# Mutating a minibinder against a DM13 domain-containing protein

The target is a bacterial DM13 domain-containing protein.

Target sequence: MKFKFLAVLGIAAVLSVSYAKEATSKQVSTQIQHTTASTTVAQATQGTATDSGTFKAGEHPTQGTVSVVTDKGKRYLEFDQSFKTDNGPDLYVILHRSDAPPISGIKKKDYVSIARLQKTSGVQRYALPDNVNLADFRSVAVWCRKFNATFGYAPLGK

Starting binder sequence: QEFFEIKNPTREDYENLDPEIRKALEEFMLDAFREYNPNYELPEKPPEGLLRSAFREFKRELKKQQ

Modelled complex:
Amino acid sequence: MKFKFLAVLGIAAVLSVSYAKEATSKQVSTQIQHTTASTTVAQATQGTATDSGTFKAGEHPTQGTVSVVTDKGKRYLEFDQSFKTDNGPDLYVILHRSDAPPISGIKKKDYVSIARLQKTSGVQRYALPDNVNLADFRSVAVWCRKFNATFGYAPLGK
Amino acid sequence: QEFFEIKNPTREDYENLDPEIRKALEEFMLDAFREYNPNYELPEKPPEGLLRSAFREFKRELKKQQ
Repeated sequence: MKFKFLAVLGIAAVLSVSYAKEATSKQVSTQIQHTTASTTVAQATQGTATDSGTFKAGEHPTQGTVSVVTDKGKRYLEFDQSFKTDNGPDLYVILHRSDAPPISGIKKKDYVSIARLQKTSGVQRYALPDNVNLADFRSVAVWCRKFNATFGYAPLGK
Repeated sequence: QEFFEIKNPTREDYENLDPEIRKALEEFMLDAFREYNPNYELPEKPPEGLLRSAFREFKRELKKQQ
């Protein structure tokens, strides 16, 4: 019994040191590259219609990207080819007011439902209602309405 | 009784449920899936995420009867 606890402690110490050092270095490099982001600011005027995010796991493995795209004056949420999540009942695509929706128990006031999920993988598009103001929402989620379970989510523009 | 105490259900917890509770839980899951796909059948090894959410929501539904 006690041997297992000692092994776990050793691993944790090594990870802590390496992780902090690497993150600091990469943050500094990213800040220097931010000067080039002046071009991105010009595209941010267009980018209000092209916000994007990467799916993170909620209660289920979920991967891929989502982008806001405009096609012939209509806005869509578009999942890319790498999108994948688990099979589940009553799955919806929603917009949520926080960056990370709760794993369970999403409240009615905190989301708007966009559409039932068409398929659990691959490219798919979902029309955004004209009256939806994207500035009010910080993430896209794949959500099981029946179980009120967040399968996965993608913070937008961050 | 024991069902309400299971907070992070494993596959073993699901397989060892009281048969009446397991059957009711399976019917609860099937009802949810078959609203979307009428021919859906539960796999022999349901994903742990599904078990976790189904246990949680089924407990919540049972408590509403109290």

All structures and binding outcomes here are computed predictions, not measurements.

## Design 1: N37E

N37E raised predicted affinity. N37, in a binder loop, had made no steady contact with the target, whereas the glutamate hydrogen-bonded to target N87, probably helped by its longer reach. The binder also shifted, and its Y36 gained a hydrogen bond to target D90. This became the best design so far.

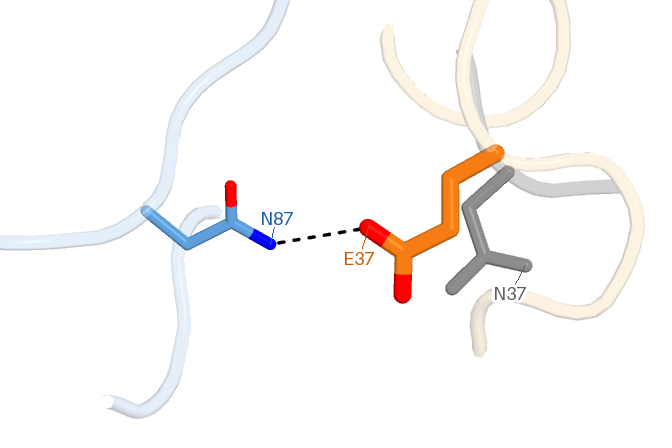
N37E beside target N87, with the old side chain in gray, the new one in orange and the target in blue. Here and below, any dashes link polar atoms that lie close in one sampled model; the text follows the consensus of the predictions, so the two can differ.

## Design 2: F4L+R34Q

With F4L+R34Q, predicted affinity stayed about level. Neither loop position 4 nor position 34 in helix 2 engaged the target before or after. A shift in pose brought binder A54 against target F147, to no evident benefit, and the pair was dropped.

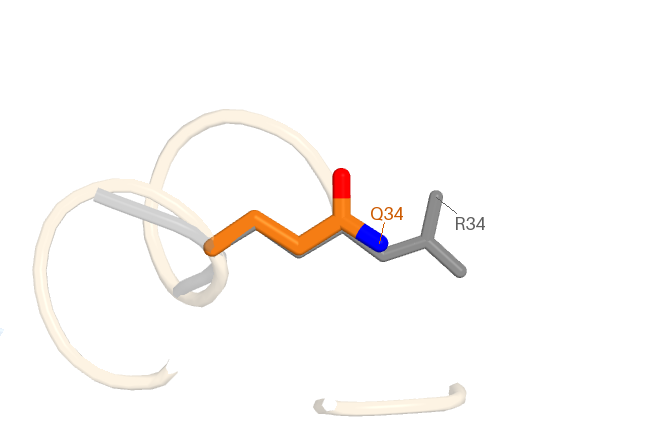
R34Q, with no target residue near enough to draw.

## Design 3: F28H+L42I

Predicted affinity fell sharply with F28H+L42I, and the complex could not be modelled with confidence. F28, in helix 2, had packed against target F147, while loop residue L42 had no stable contact. Replacing a hydrophobic ring with a smaller, polar one is the likelier cause, but the mutations were not tested separately.

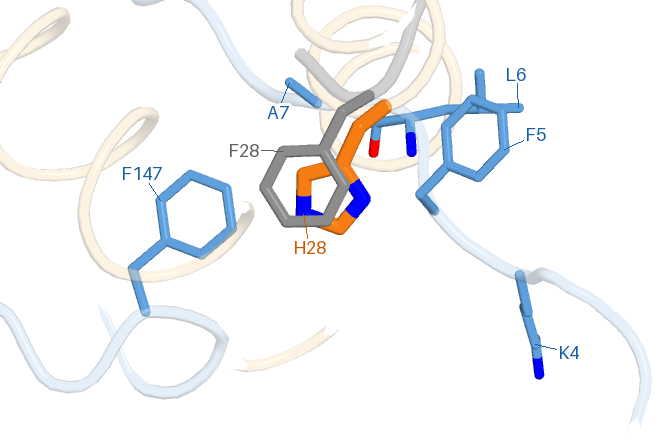
F28H overlaid on the earlier pose, with target F147 and residues K4 to A7.

## Design 4: E5K

E5K made little difference to predicted affinity and was not kept. This loop position stayed off the target with either charge. The binder moved and its Y36 lost the hydrogen bond to target D90, suggesting that this bond was not essential.

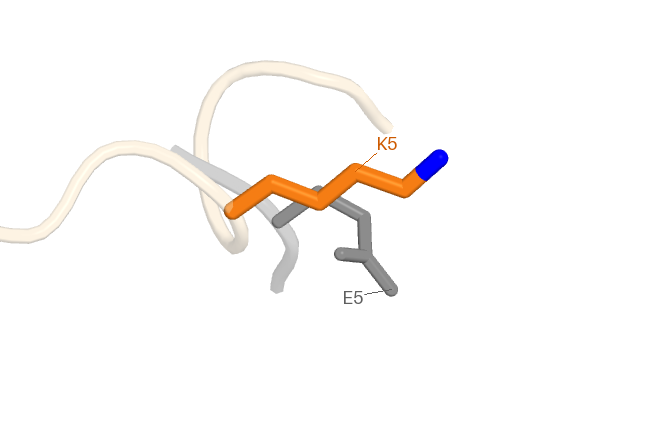
E5K, with no target residue close by.

## Design 5: G49W+Q65I

G49W+Q65I caused a large fall in predicted affinity and left no reliable pose. Both positions lie in helix 3, where G49 had grazed target E59 and H60 and Q65 had made no lasting contact. Tryptophan probably could not fit where glycine approached the target so closely, although Q65I may have contributed.

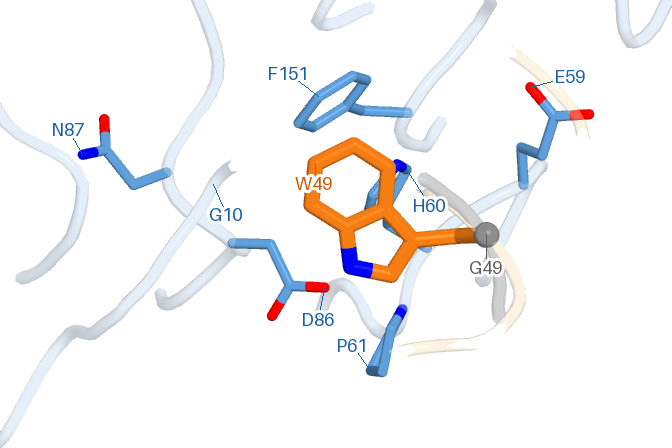
G49W overlaid on the earlier pose, with target residues including E59, H60, D86 and N87.

## Design 6: E12K+L25F

Predicted affinity rose substantially with E12K+L25F. Neither position 12 in helix 1 nor position 25 in helix 2 held a contact with the target, before or after. The binder nevertheless settled differently: its G49 backbone hydrogen-bonded to target H60, and its S53 to target E59 and H60, while binder R52 lost its salt bridge to E59.

The mutations may have acted through the binder's own packing or charge, and neither can be credited alone. Both were carried forward in the new best design so far.

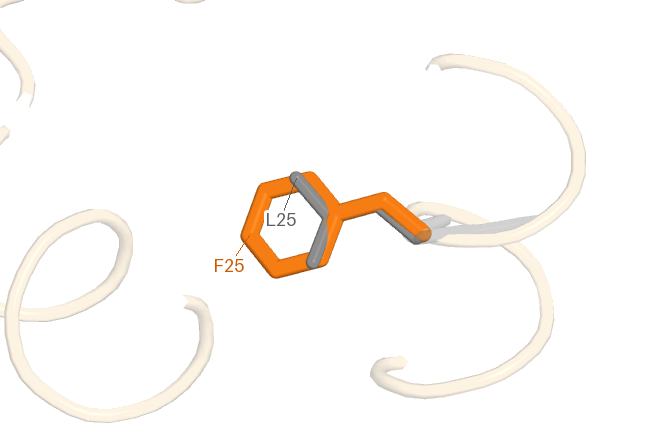
L25F, with no target residue within drawing range.

## Design 7: I21R

I21R left predicted affinity essentially unchanged. Despite a shift in pose, neither side chain at this helix 2 position engaged the target, so the added charge had no partner there. I21 was retained.

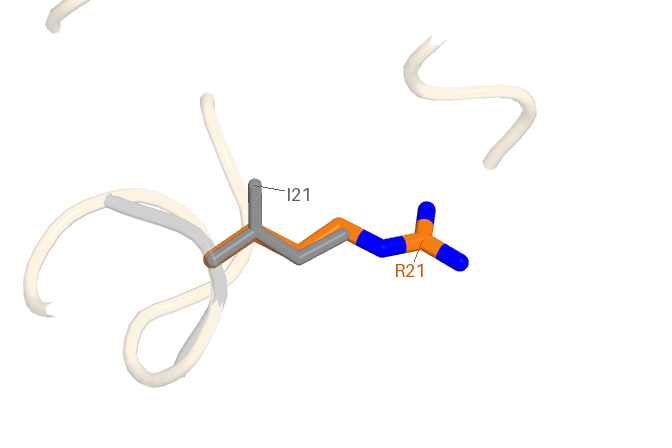
I21R, with no target residue nearby.

## Design 8: P9M

P9M brought a rise in predicted affinity and joined the best design so far. The pose shifted, but this loop position made no steady target contact as either proline or methionine. Removing proline frees the backbone, which might matter, but the contacts do not explain the gain.

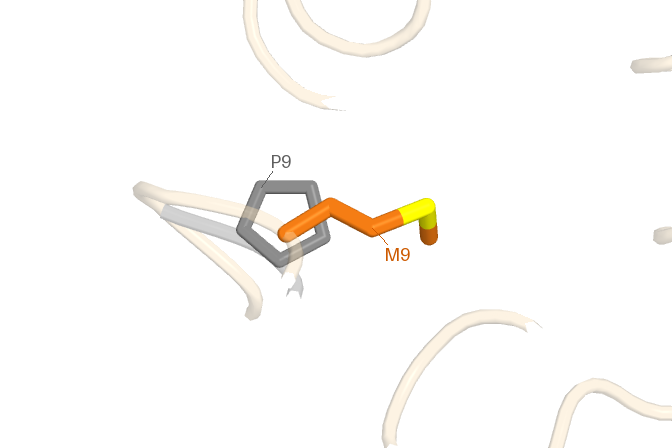
P9M, with no target residue close enough to show.

## Design 9: F33V+E37K

With F33V+E37K, predicted affinity dropped steeply and no dependable pose emerged. F33, in helix 2, had lain across target N87, G88 and P89, and binder E37 by now only brushed N87. Valine would cover much less of that loop, and lysine reversed the charge beside it. Either or both could have been responsible.

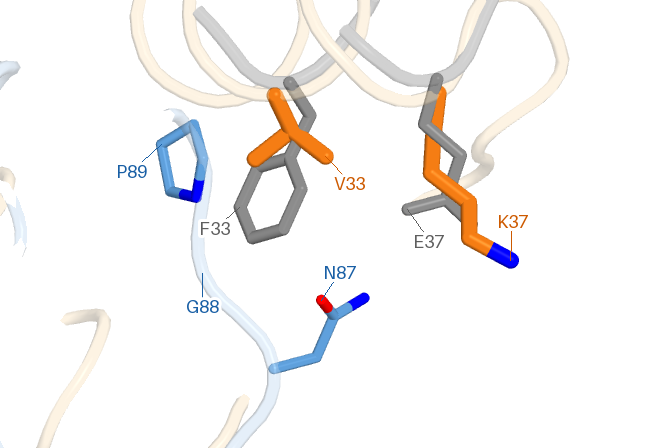
F33V+E37K overlaid on the earlier pose, with target N87, G88 and P89.

## Design 10: A32H

A32H lowered predicted affinity considerably. The alanine, in helix 2, had nestled against target P89, K146 and F147; histidine kept K146 and F147 but lost P89. As the binder moved, its G49 and S53 lost their hydrogen bonds to the target, although its R52 regained the salt bridge to target E59. The larger side chain seems to have pushed the binder out of a close fit.

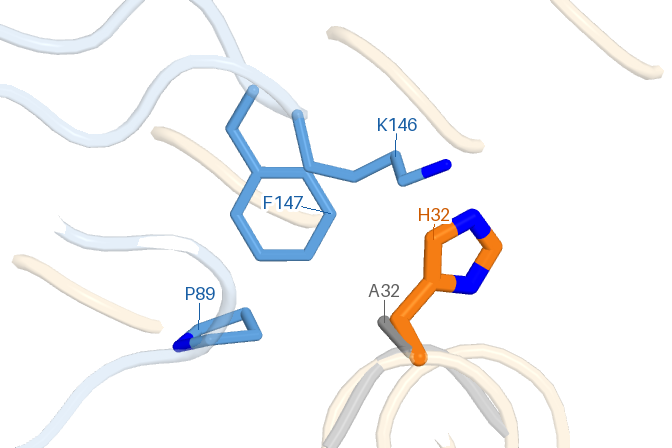
A32H among target P89, K146 and F147.

## Design 11: R56A

Predicted affinity fell a long way with R56A. From helix 3, the arginine had formed a salt bridge with target E59 and packed against target S104, and alanine reached neither. The pose changed, and binder S53 lost its hydrogen bond to target H60. Arginine's length and charge probably helped hold the helix in place.

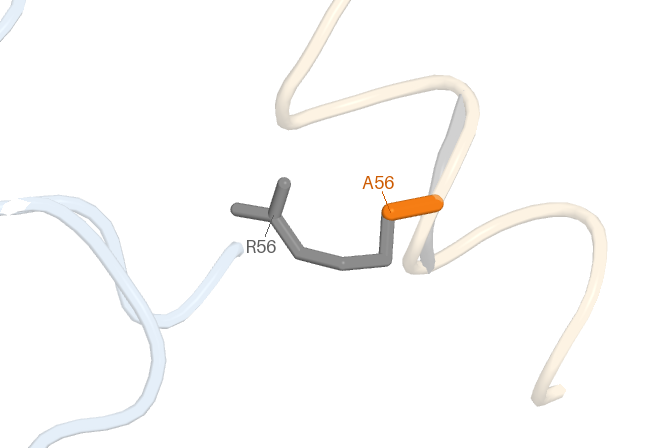
R56A, with no target residue near enough to appear.

## Design 12: S53A

S53A produced a large fall in predicted affinity. This helix 3 serine had hydrogen-bonded to target E59 and H60 while packing on F147. Alanine packed against E59 and F147 but had no hydroxyl for those bonds. The shifted binder also lost the bond from its G49 backbone to H60, and the return of its R52 salt bridge to E59 did not compensate. The hydroxyl appears central to this polar network.

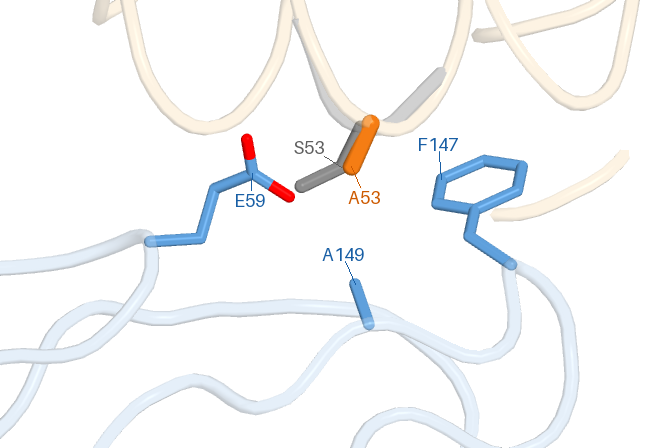
S53A with target E59, F147 and A149.

## Design 13: E37N

E37N, which restored the starting residue, lowered predicted affinity. The glutamate had touched target N87 only lightly, and asparagine made no steady contact. In the altered pose, binder S53 lost its hydrogen bonds to target E59 and H60, while binder R52 paired with E59 again. Together with design 1, this supported keeping E37, perhaps more for its effect on the pose than for its direct contact.

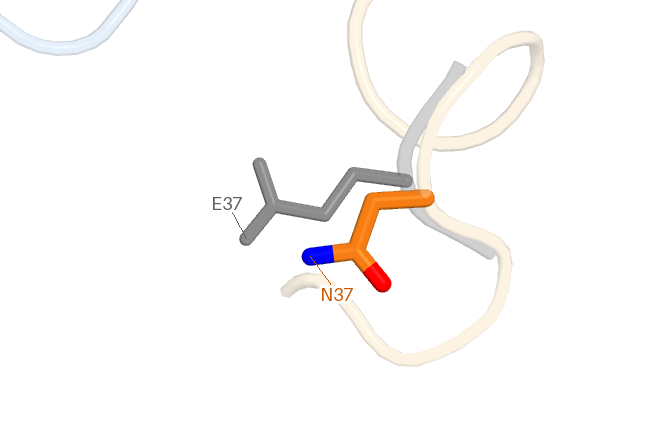
E37N, with no target residue in range.

## Design 14: F28Y

Predicted affinity held steady with F28Y. The pose shifted, but tyrosine packed against target F147 as phenylalanine had. The shared six-membered ring seems to be what counts, consistent with the suspicion about histidine in design 3. F28 stayed.

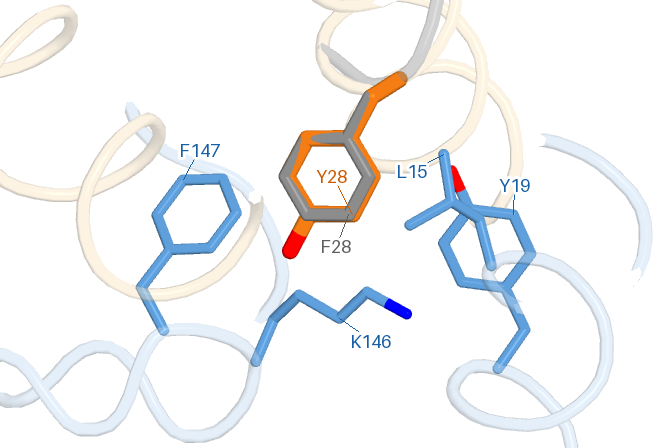
F28Y with target L15, Y19, K146 and F147.

## Design 15: L50K

L50K sent predicted affinity far down, with no trustworthy pose. L50, in helix 3, had only skimmed target H60 and F147. A charged side chain may have been poorly accommodated beside that aromatic surface, or may have disturbed the binder's own packing.

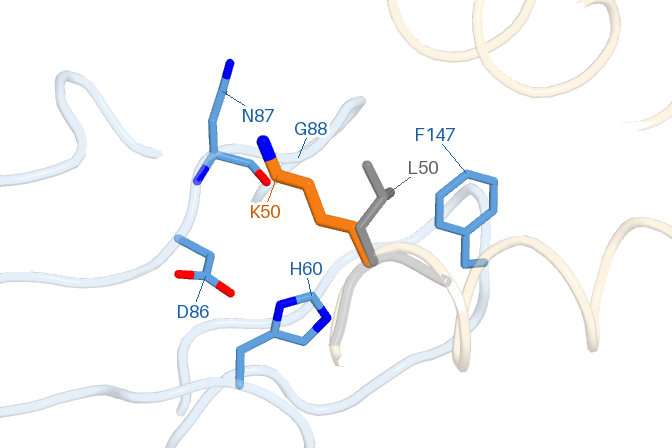
L50K overlaid on the earlier pose, with target H60, D86, N87, G88 and F147.

## Design 16: L50F

With L50F, predicted affinity fell heavily. Phenylalanine packed on target P89 and F147, a fuller contact than leucine had made. However, the binder moved: its A32 left P89, its G49 lost the bond to target H60, and its S53 lost the bond to target E59, which paired with binder R52 again. Taken with L50K, this suggests that the site needs both leucine's hydrophobicity and its shape.

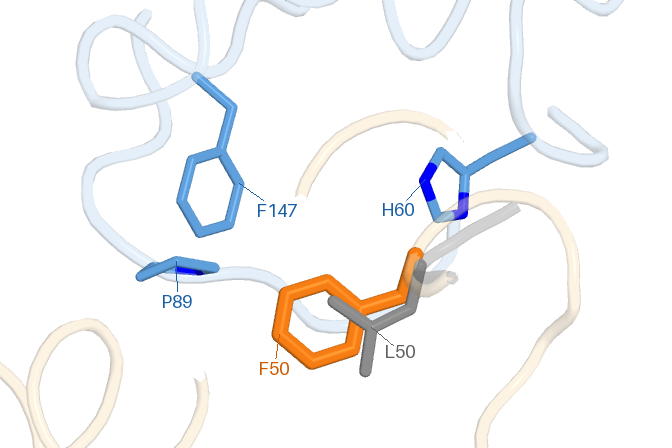
L50F with target H60, P89 and F147.

## Design 17: G49A

G49A had no appreciable effect on predicted affinity and was not adopted. Alanine preserved the backbone hydrogen bond to target H60 and added packing against it, while a shift restored the salt bridge between binder R52 and target E59. There was apparently room for a methyl group, though probably not for the tryptophan of design 5.

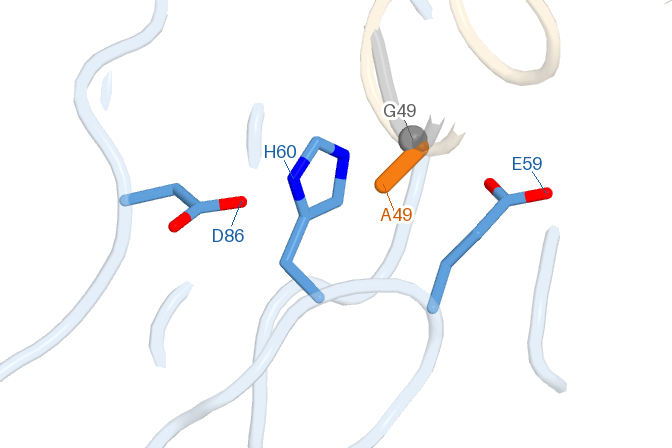
G49A with target E59, H60 and D86.

## Design 18: A54I

A54I reduced predicted affinity greatly. Both side chains at this helix 3 position packed on target F147, but with isoleucine the binder shifted, its S53 coming off F147 and its A32 off target P89. The branched side chain probably acted as a wedge, holding its neighbors away.

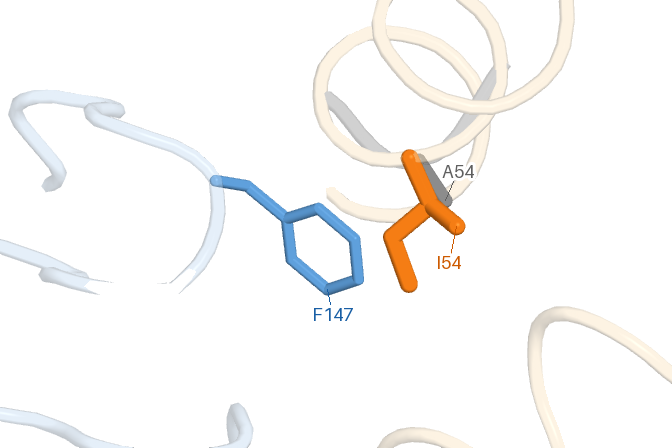
A54I against target F147.

## The final design

The best overall was design 8, combining P9M+E12K+L25F+N37E. Its modelled interface was confident, and its predicted affinity was far above that of the starting binder.

Final binder sequence: QEFFEIKNMTRKDYENLDPEIRKAFEEFMLDAFREYEPNYELPEKPPEGLLRSAFREFKRELKKQQ

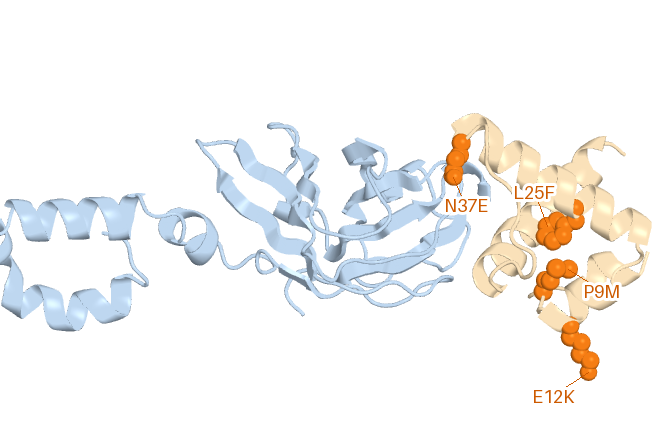
The final complex, with the target in pale blue, the binder in pale orange and the mutated side chains as orange spheres.

## What the predictions favor against this target

The predictions favored a close fit of helices 2 and 3 around target F147, which was contacted by binder F28, A32, S53, A54 and E57. Phenylalanine or tyrosine suited position 28, alanine suited 32 and 54, and leucine suited neighboring position 50.

Target E59 and H60 called for polar partners: a serine hydroxyl at binder position 53, arginine at 56, and a close backbone approach at 49, where glycine or alanine served. Binder R52 also contacted E59, but its salt bridge was no guide to predicted affinity.

Along the target's N87 to D90 loop, glutamate was preferred to asparagine at binder position 37. Binder F33 and Y36 covered that loop, Y36 also reached target R116, and binder E35 formed a salt bridge with target K146, though none of these three was mutated alone.

The predictions argued against extra bulk at 32, 50 and 54, lysine at 50, and trimming S53 or R56 to alanine. They also cast doubt on H28, V33, K37 and W49, each tried only in a pair. Positions off the interface were worth exploring, since P9M and E12K+L25F raised predicted affinity without any steady target contact of their own.